# Tuning a nanobody against a MoaD/ThiS family protein

The surface this nanobody covers runs from a strand through an acidic loop and onto a neighbouring helical region. It belongs to the target, a MoaD/ThiS family protein from Verrucomicrobiales.

Target sequence: MTVTIHYKGQIATEVGSSTEDLKFDEPIYLIGILKALSDKGTEAINDFIFDEKGQPTRSLLVLVNDEQVIDFQKTLISDDCVISLLPPIAGG

Starting nanobody: EVQLVESGGGLVKPGGSLRLSCAASGFTFGYYGMAWFRQAPGKEREFVSKIKRDGRTEYADSVKGRFTISRDNAKNSLYLQMNSLRAEDTAVYYCARENYYTVDDPFIWGQGTLVTVSS

All structures and binding outcomes here are computed rather than measured. Residues are numbered sequentially along each chain, not by an antibody scheme. Every mutation is made in the binder, whose recognition loops are CDR1, CDR2 and CDR3, and each mutant is built from and compared with the best design so far.

## 1. Y101→R

What happens when Y101→R trades a CDR3 aromatic ring for a positive charge?

Result: The mutant ranks worse. Y101 lies against target E26, P27 and I28 and hydrogen-bonds to the backbone of target D25. Arginine yields no reliable model of the complex, suggesting that charge cannot replace the ring's fit, even beside acidic residues.

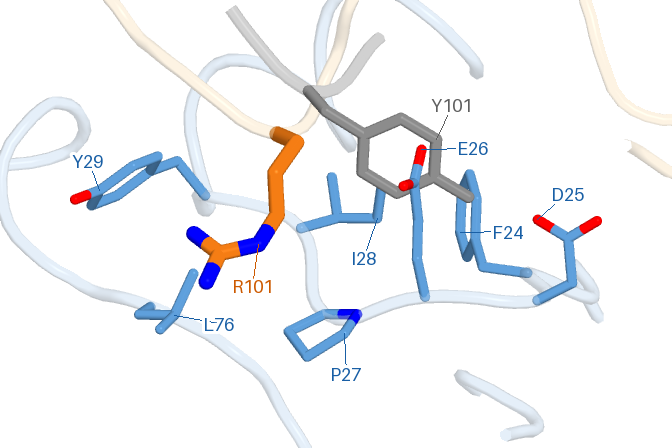
Y101→R near target F24 to Y29, with the old side chain gray, the new one orange and target residues blue. Here and below, any dashes link polar atoms that lie close in one sampled model; a bond that most other predictions lack is treated as absent in the text.

## 2. Y100→P

How does proline fare next door in CDR3, with Y100→P?

Result: It ranks far worse. Y100 rests on G32 and A36 of the target helix, whereas the mutant cannot be placed with confidence. Proline removes the aromatic ring and constrains the backbone, and either could be responsible.

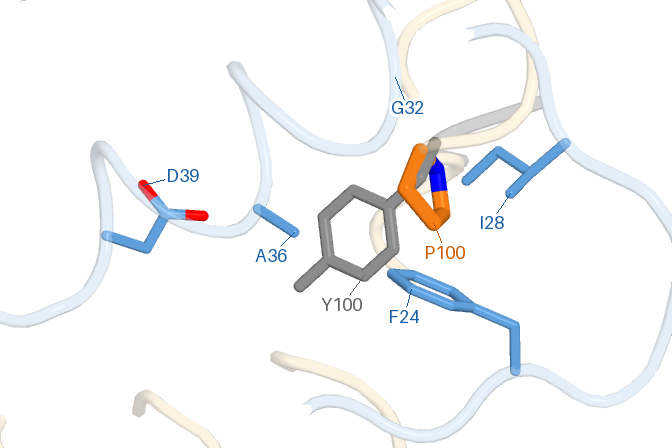
Y100→P laid onto the earlier design's pose, near target G32, A36 and D39.

## 3. D54→S

Does removing a negative charge from CDR2 with D54→S matter?

Result: The mutation is predicted to be harmless, but brings no gain and is not kept. Aspartate and serine both just graze target K40, so the charge appears to contribute little.

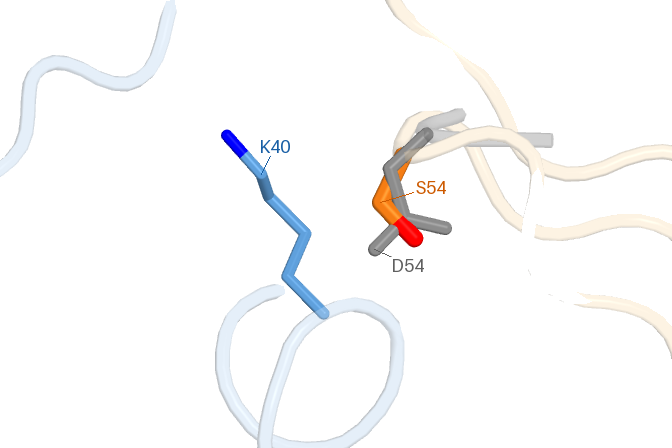
D54→S beside target K40.

## 4. R53→S

What does shortening a long, positive CDR2 side chain with R53→S do?

Result: The ranking is essentially unchanged, and R53 stays. Arginine touches target A36 and hydrogen-bonds to its backbone, while serine only brushes target K40. Those arginine contacts seem dispensable.

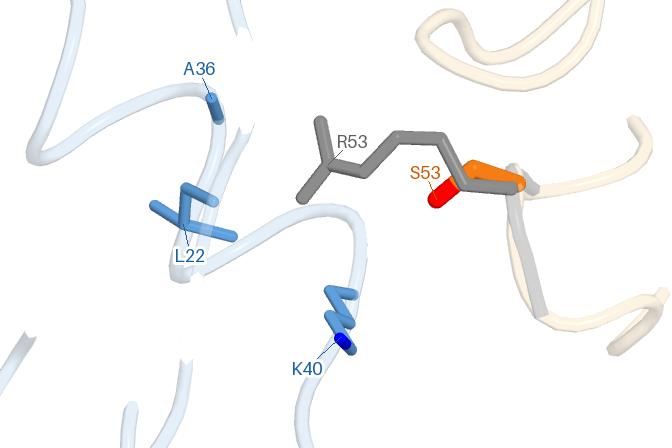
R53→S with target L22, A36 and K40.

## 5. D54→W

How does CDR2 respond to the large ring system introduced by D54→W?

Result: Binding is predicted to weaken greatly. Aspartate's light contact with target K40 gives way to an uncertain complex. Since serine is tolerated here, tryptophan's bulk is a likelier cause than the lost charge.

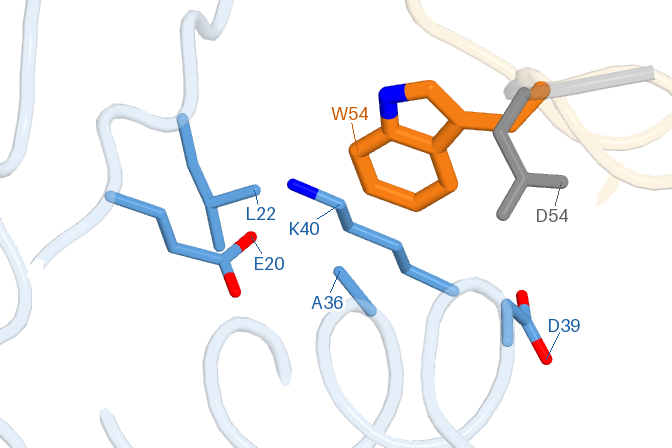
D54→W near target L22, A36, D39 and K40.

## 6. Y100→R

Can a long, flexible side chain stand in for a CDR3 ring, as in Y100→R?

Result: This mutant ranks far worse. Tyrosine covers target G32 and A36, but no dependable arrangement emerges with arginine. These small residues probably offer a shallow surface better suited to a flat ring.

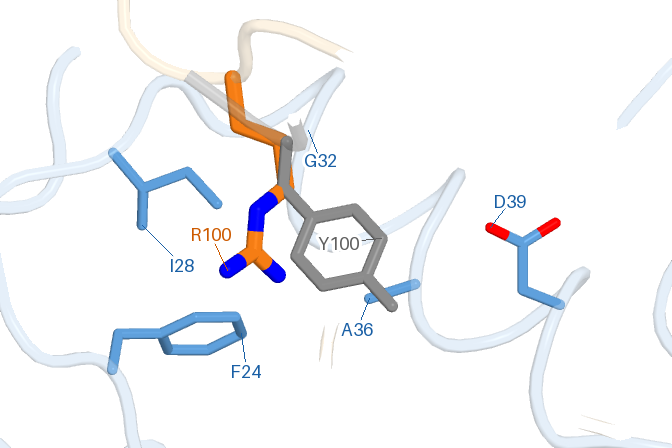
Y100→R near target G32, A36 and D39.

## 7. F27→L

What follows when F27→L exchanges one hydrophobic residue for another in CDR1?

Result: The mutation is predicted to be very harmful. F27 hardly reaches target D25, so its contacts do not explain why leucine leaves the complex uncertain. The ring may support the shape of CDR1 from within.

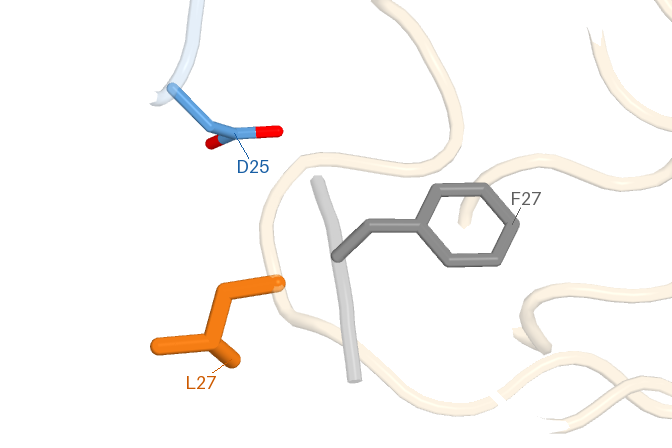
F27→L laid onto the earlier design's pose, beside target D25.

## 8. Y101→F

Does it matter if Y101→F keeps this CDR3 ring and drops its hydroxyl?

Result: Yes, the mutant ranks far worse, with no trustworthy placement on the target. Phenylalanine could in principle still cover target E26, P27 and I28, which points to tyrosine's hydrogen bond with the target D25 backbone as the important loss.

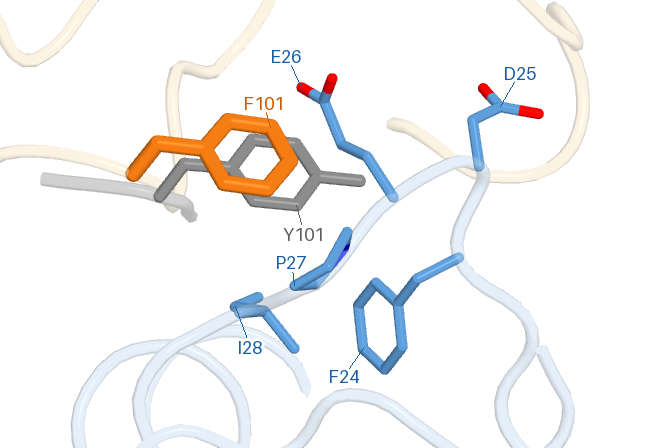
Y101→F beside target F24 to I28.

## 9. Y100→I

How does a branched hydrophobic side chain fare in CDR3, with Y100→I?

Result: A large weakening of binding is predicted. Tyrosine's fit over target G32 and A36 is replaced by an unreliable model. Hydrophobicity alone appears insufficient, perhaps because isoleucine lacks the ring's reach and flat face.

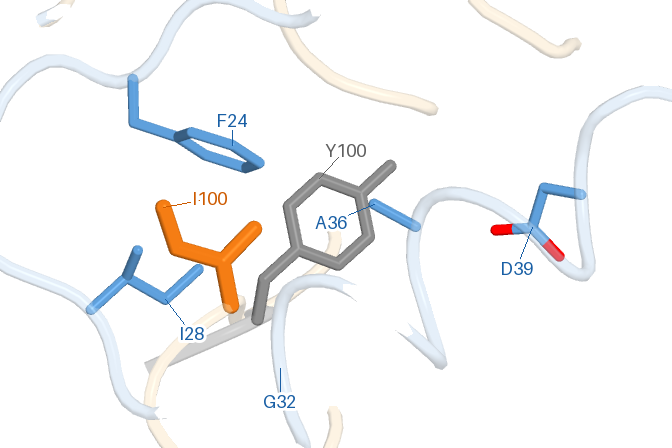
Y100→I laid onto the earlier design's pose, near target G32 and A36.

## 10. T28→H

What is the effect of placing a polar ring in CDR1 with T28→H?

Result: The mutant ranks better and becomes the best design so far. Like threonine, histidine hydrogen-bonds to target D25 through both backbone and side chain, but it also presses against that residue. The gain plausibly comes from adding close contact while preserving the polar bonds.

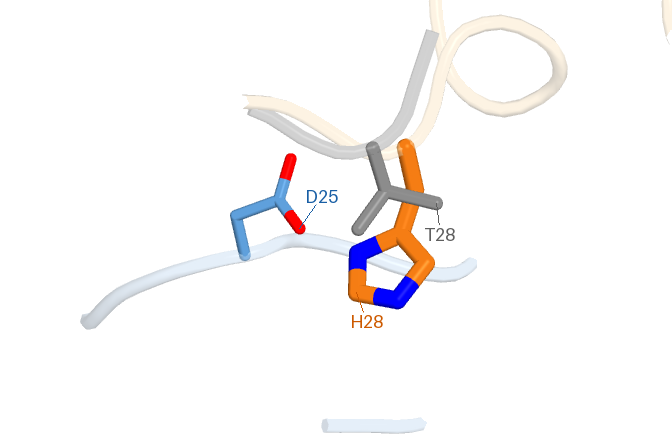
T28→H beside target D25.

## 11. Y31→R

With H28 in place, how does a positive charge in CDR1, from Y31→R, perform?

Result: It is predicted to weaken binding. Y31 lies along target K23, F24 and D25. Arginine still touches K23 and forms a salt bridge with D25, but no longer covers F24. Elsewhere, binder R56 gains contact with target T42, while binder Y101 loses target P27. The salt bridge apparently does not repay the lost packing.

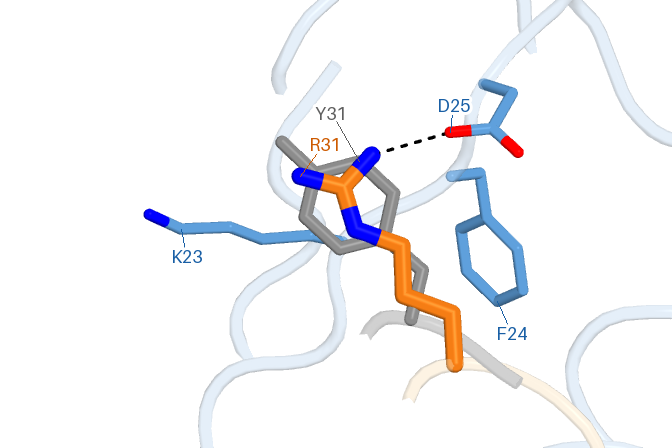
Y31→R with target K23, F24 and D25.

## 12. R53→I

What if R53→I makes this CDR2 position branched and hydrophobic?

Result: The mutation is predicted to be helpful and is carried forward. In the best design so far, R53 hydrogen-bonds to the target A36 backbone and leans on target K40. Isoleucine instead sits against target D39, and their backbones form a hydrogen bond. Binder R56 also gains contact with target T42, and binder E98 with D39. Because serine made no difference earlier, the benefit probably reflects how isoleucine seats the loop, beyond simply removing arginine.

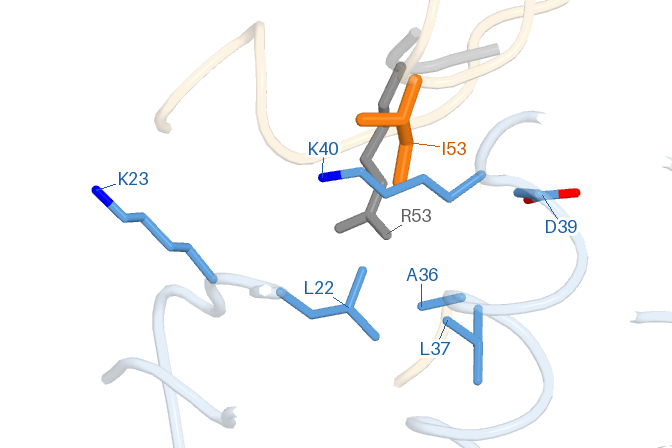
R53→I near target A36, D39 and K40.

## 13. Y31→D

How does a short, acidic side chain in CDR1, from Y31→D, compare?

Result: It ranks far worse, and its position on the target is uncertain. Tyrosine spans target K23, F24 and D25. Aspartate, like arginine, gives up the ring, and it may also repel D25.

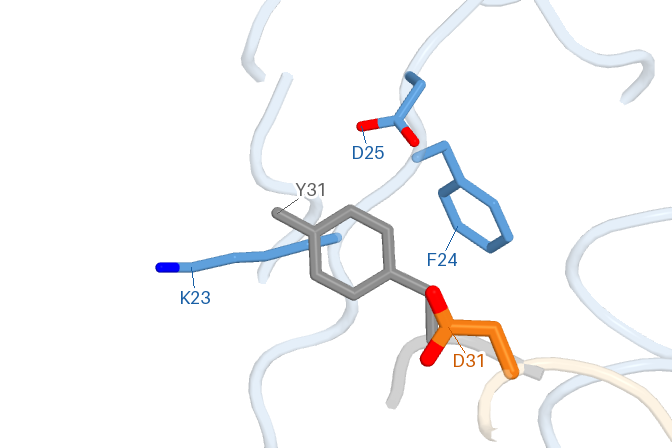
Y31→D with target K23, F24 and D25.

## 14. Y100→R

Does Y100→R in CDR3 behave differently now that the binder carries H28 and I53?

Result: No, it is again predicted to be very harmful. Y100 now contacts target G32, K35, A36 and D39 and hydrogen-bonds to D39. Arginine might seem a natural partner for that aspartate, yet no convincing complex forms in the prediction, again suggesting a need for tyrosine's shape.

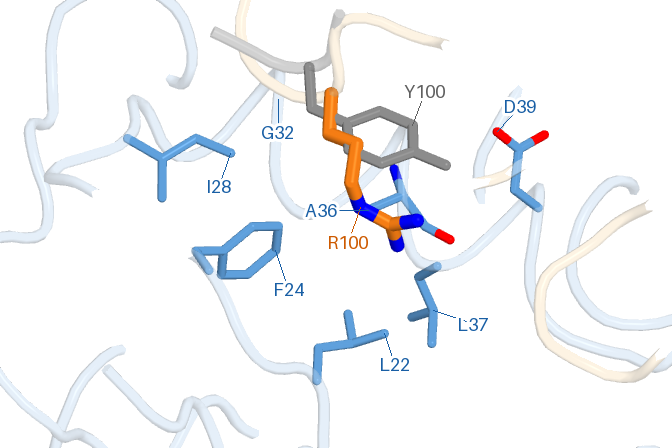
Y100→R laid onto the earlier design's pose, near target G32, A36 and D39.

## 15. G33→A

What does adding a methyl group to CDR1 with G33→A do?

Result: It is predicted to strengthen binding and is kept. Glycine has no consistent target contact, whereas alanine touches target D39. Binder E98 also stops pressing on D39, though the two acids remain close. The methyl may fill a small gap or steady the loop.

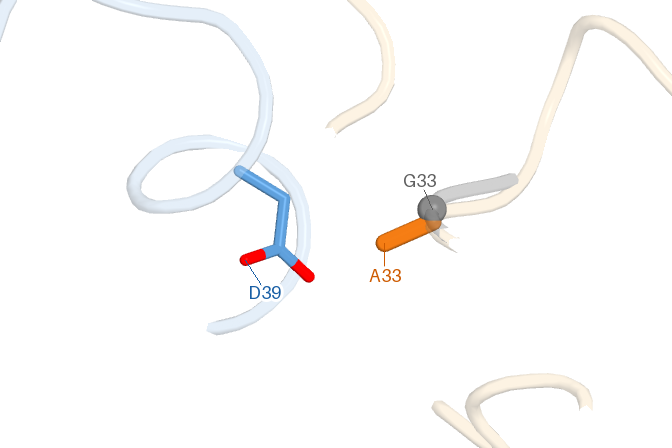
G33→A beside target D39.

## 16. K52→D

What happens when K52→D reverses a charge in CDR2?

Result: The mutant ranks far worse. K52 lies against target D39 and forms a salt bridge with target E43, while aspartate leaves no credible bound arrangement. It likely loses both reach and attraction, and may be repelled by this acidic patch.

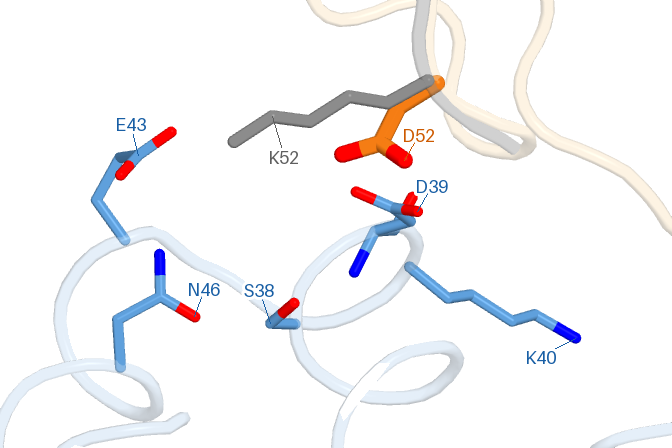
K52→D laid onto the earlier design's pose, near target D39, K40 and E43.

## The best design and what the target wants

The best design overall carries T28→H/G33→A/R53→I. It ranks far better than the start, and its interface is predicted with confidence.

Final sequence: EVQLVESGGGLVKPGGSLRLSCAASGFHFGYYAMAWFRQAPGKEREFVSKIKIDGRTEYADSVKGRFTISRDNAKNSLYLQMNSLRAEDTAVYYCARENYYTVDDPFIWGQGTLVTVSS

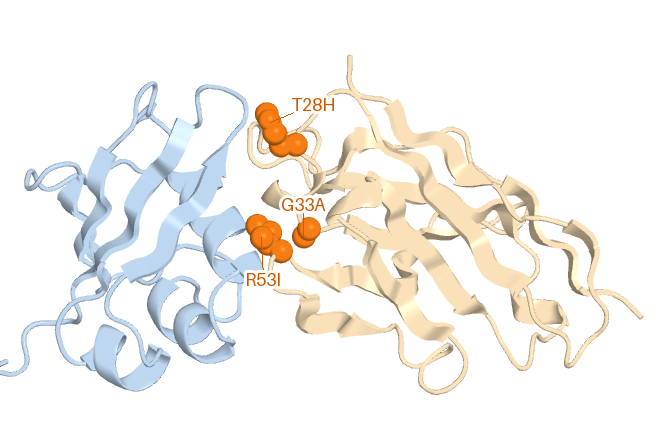
The whole final complex, with the target pale blue, the binder pale orange and the T28→H/G33→A/R53→I side chains as orange spheres.

Around target D25, the predictions favor rings that offer packing and hydrogen bonds. Binder H28 and Y32 bond to D25, Y31 covers the adjoining strand, and Y101 lies on the loop, apparently needing its hydroxyl.

Along the target helix, they favor tyrosine at binder position 100, with small A33 and branched I53 fitted against target D39. Positive side chains suit the acids here: binder K50 pairs with target D39, and binder K52 and R56 with target E43.

The predictions argue against replacing binder tyrosines 31, 100 or 101, even with a charge that seems complementary. They also disfavor leucine at binder position 27, tryptophan's bulk at 54 and an acid at 52. Overall, they favor keeping the aromatic contacts and salt bridges while adding close packing at target D25 and D39.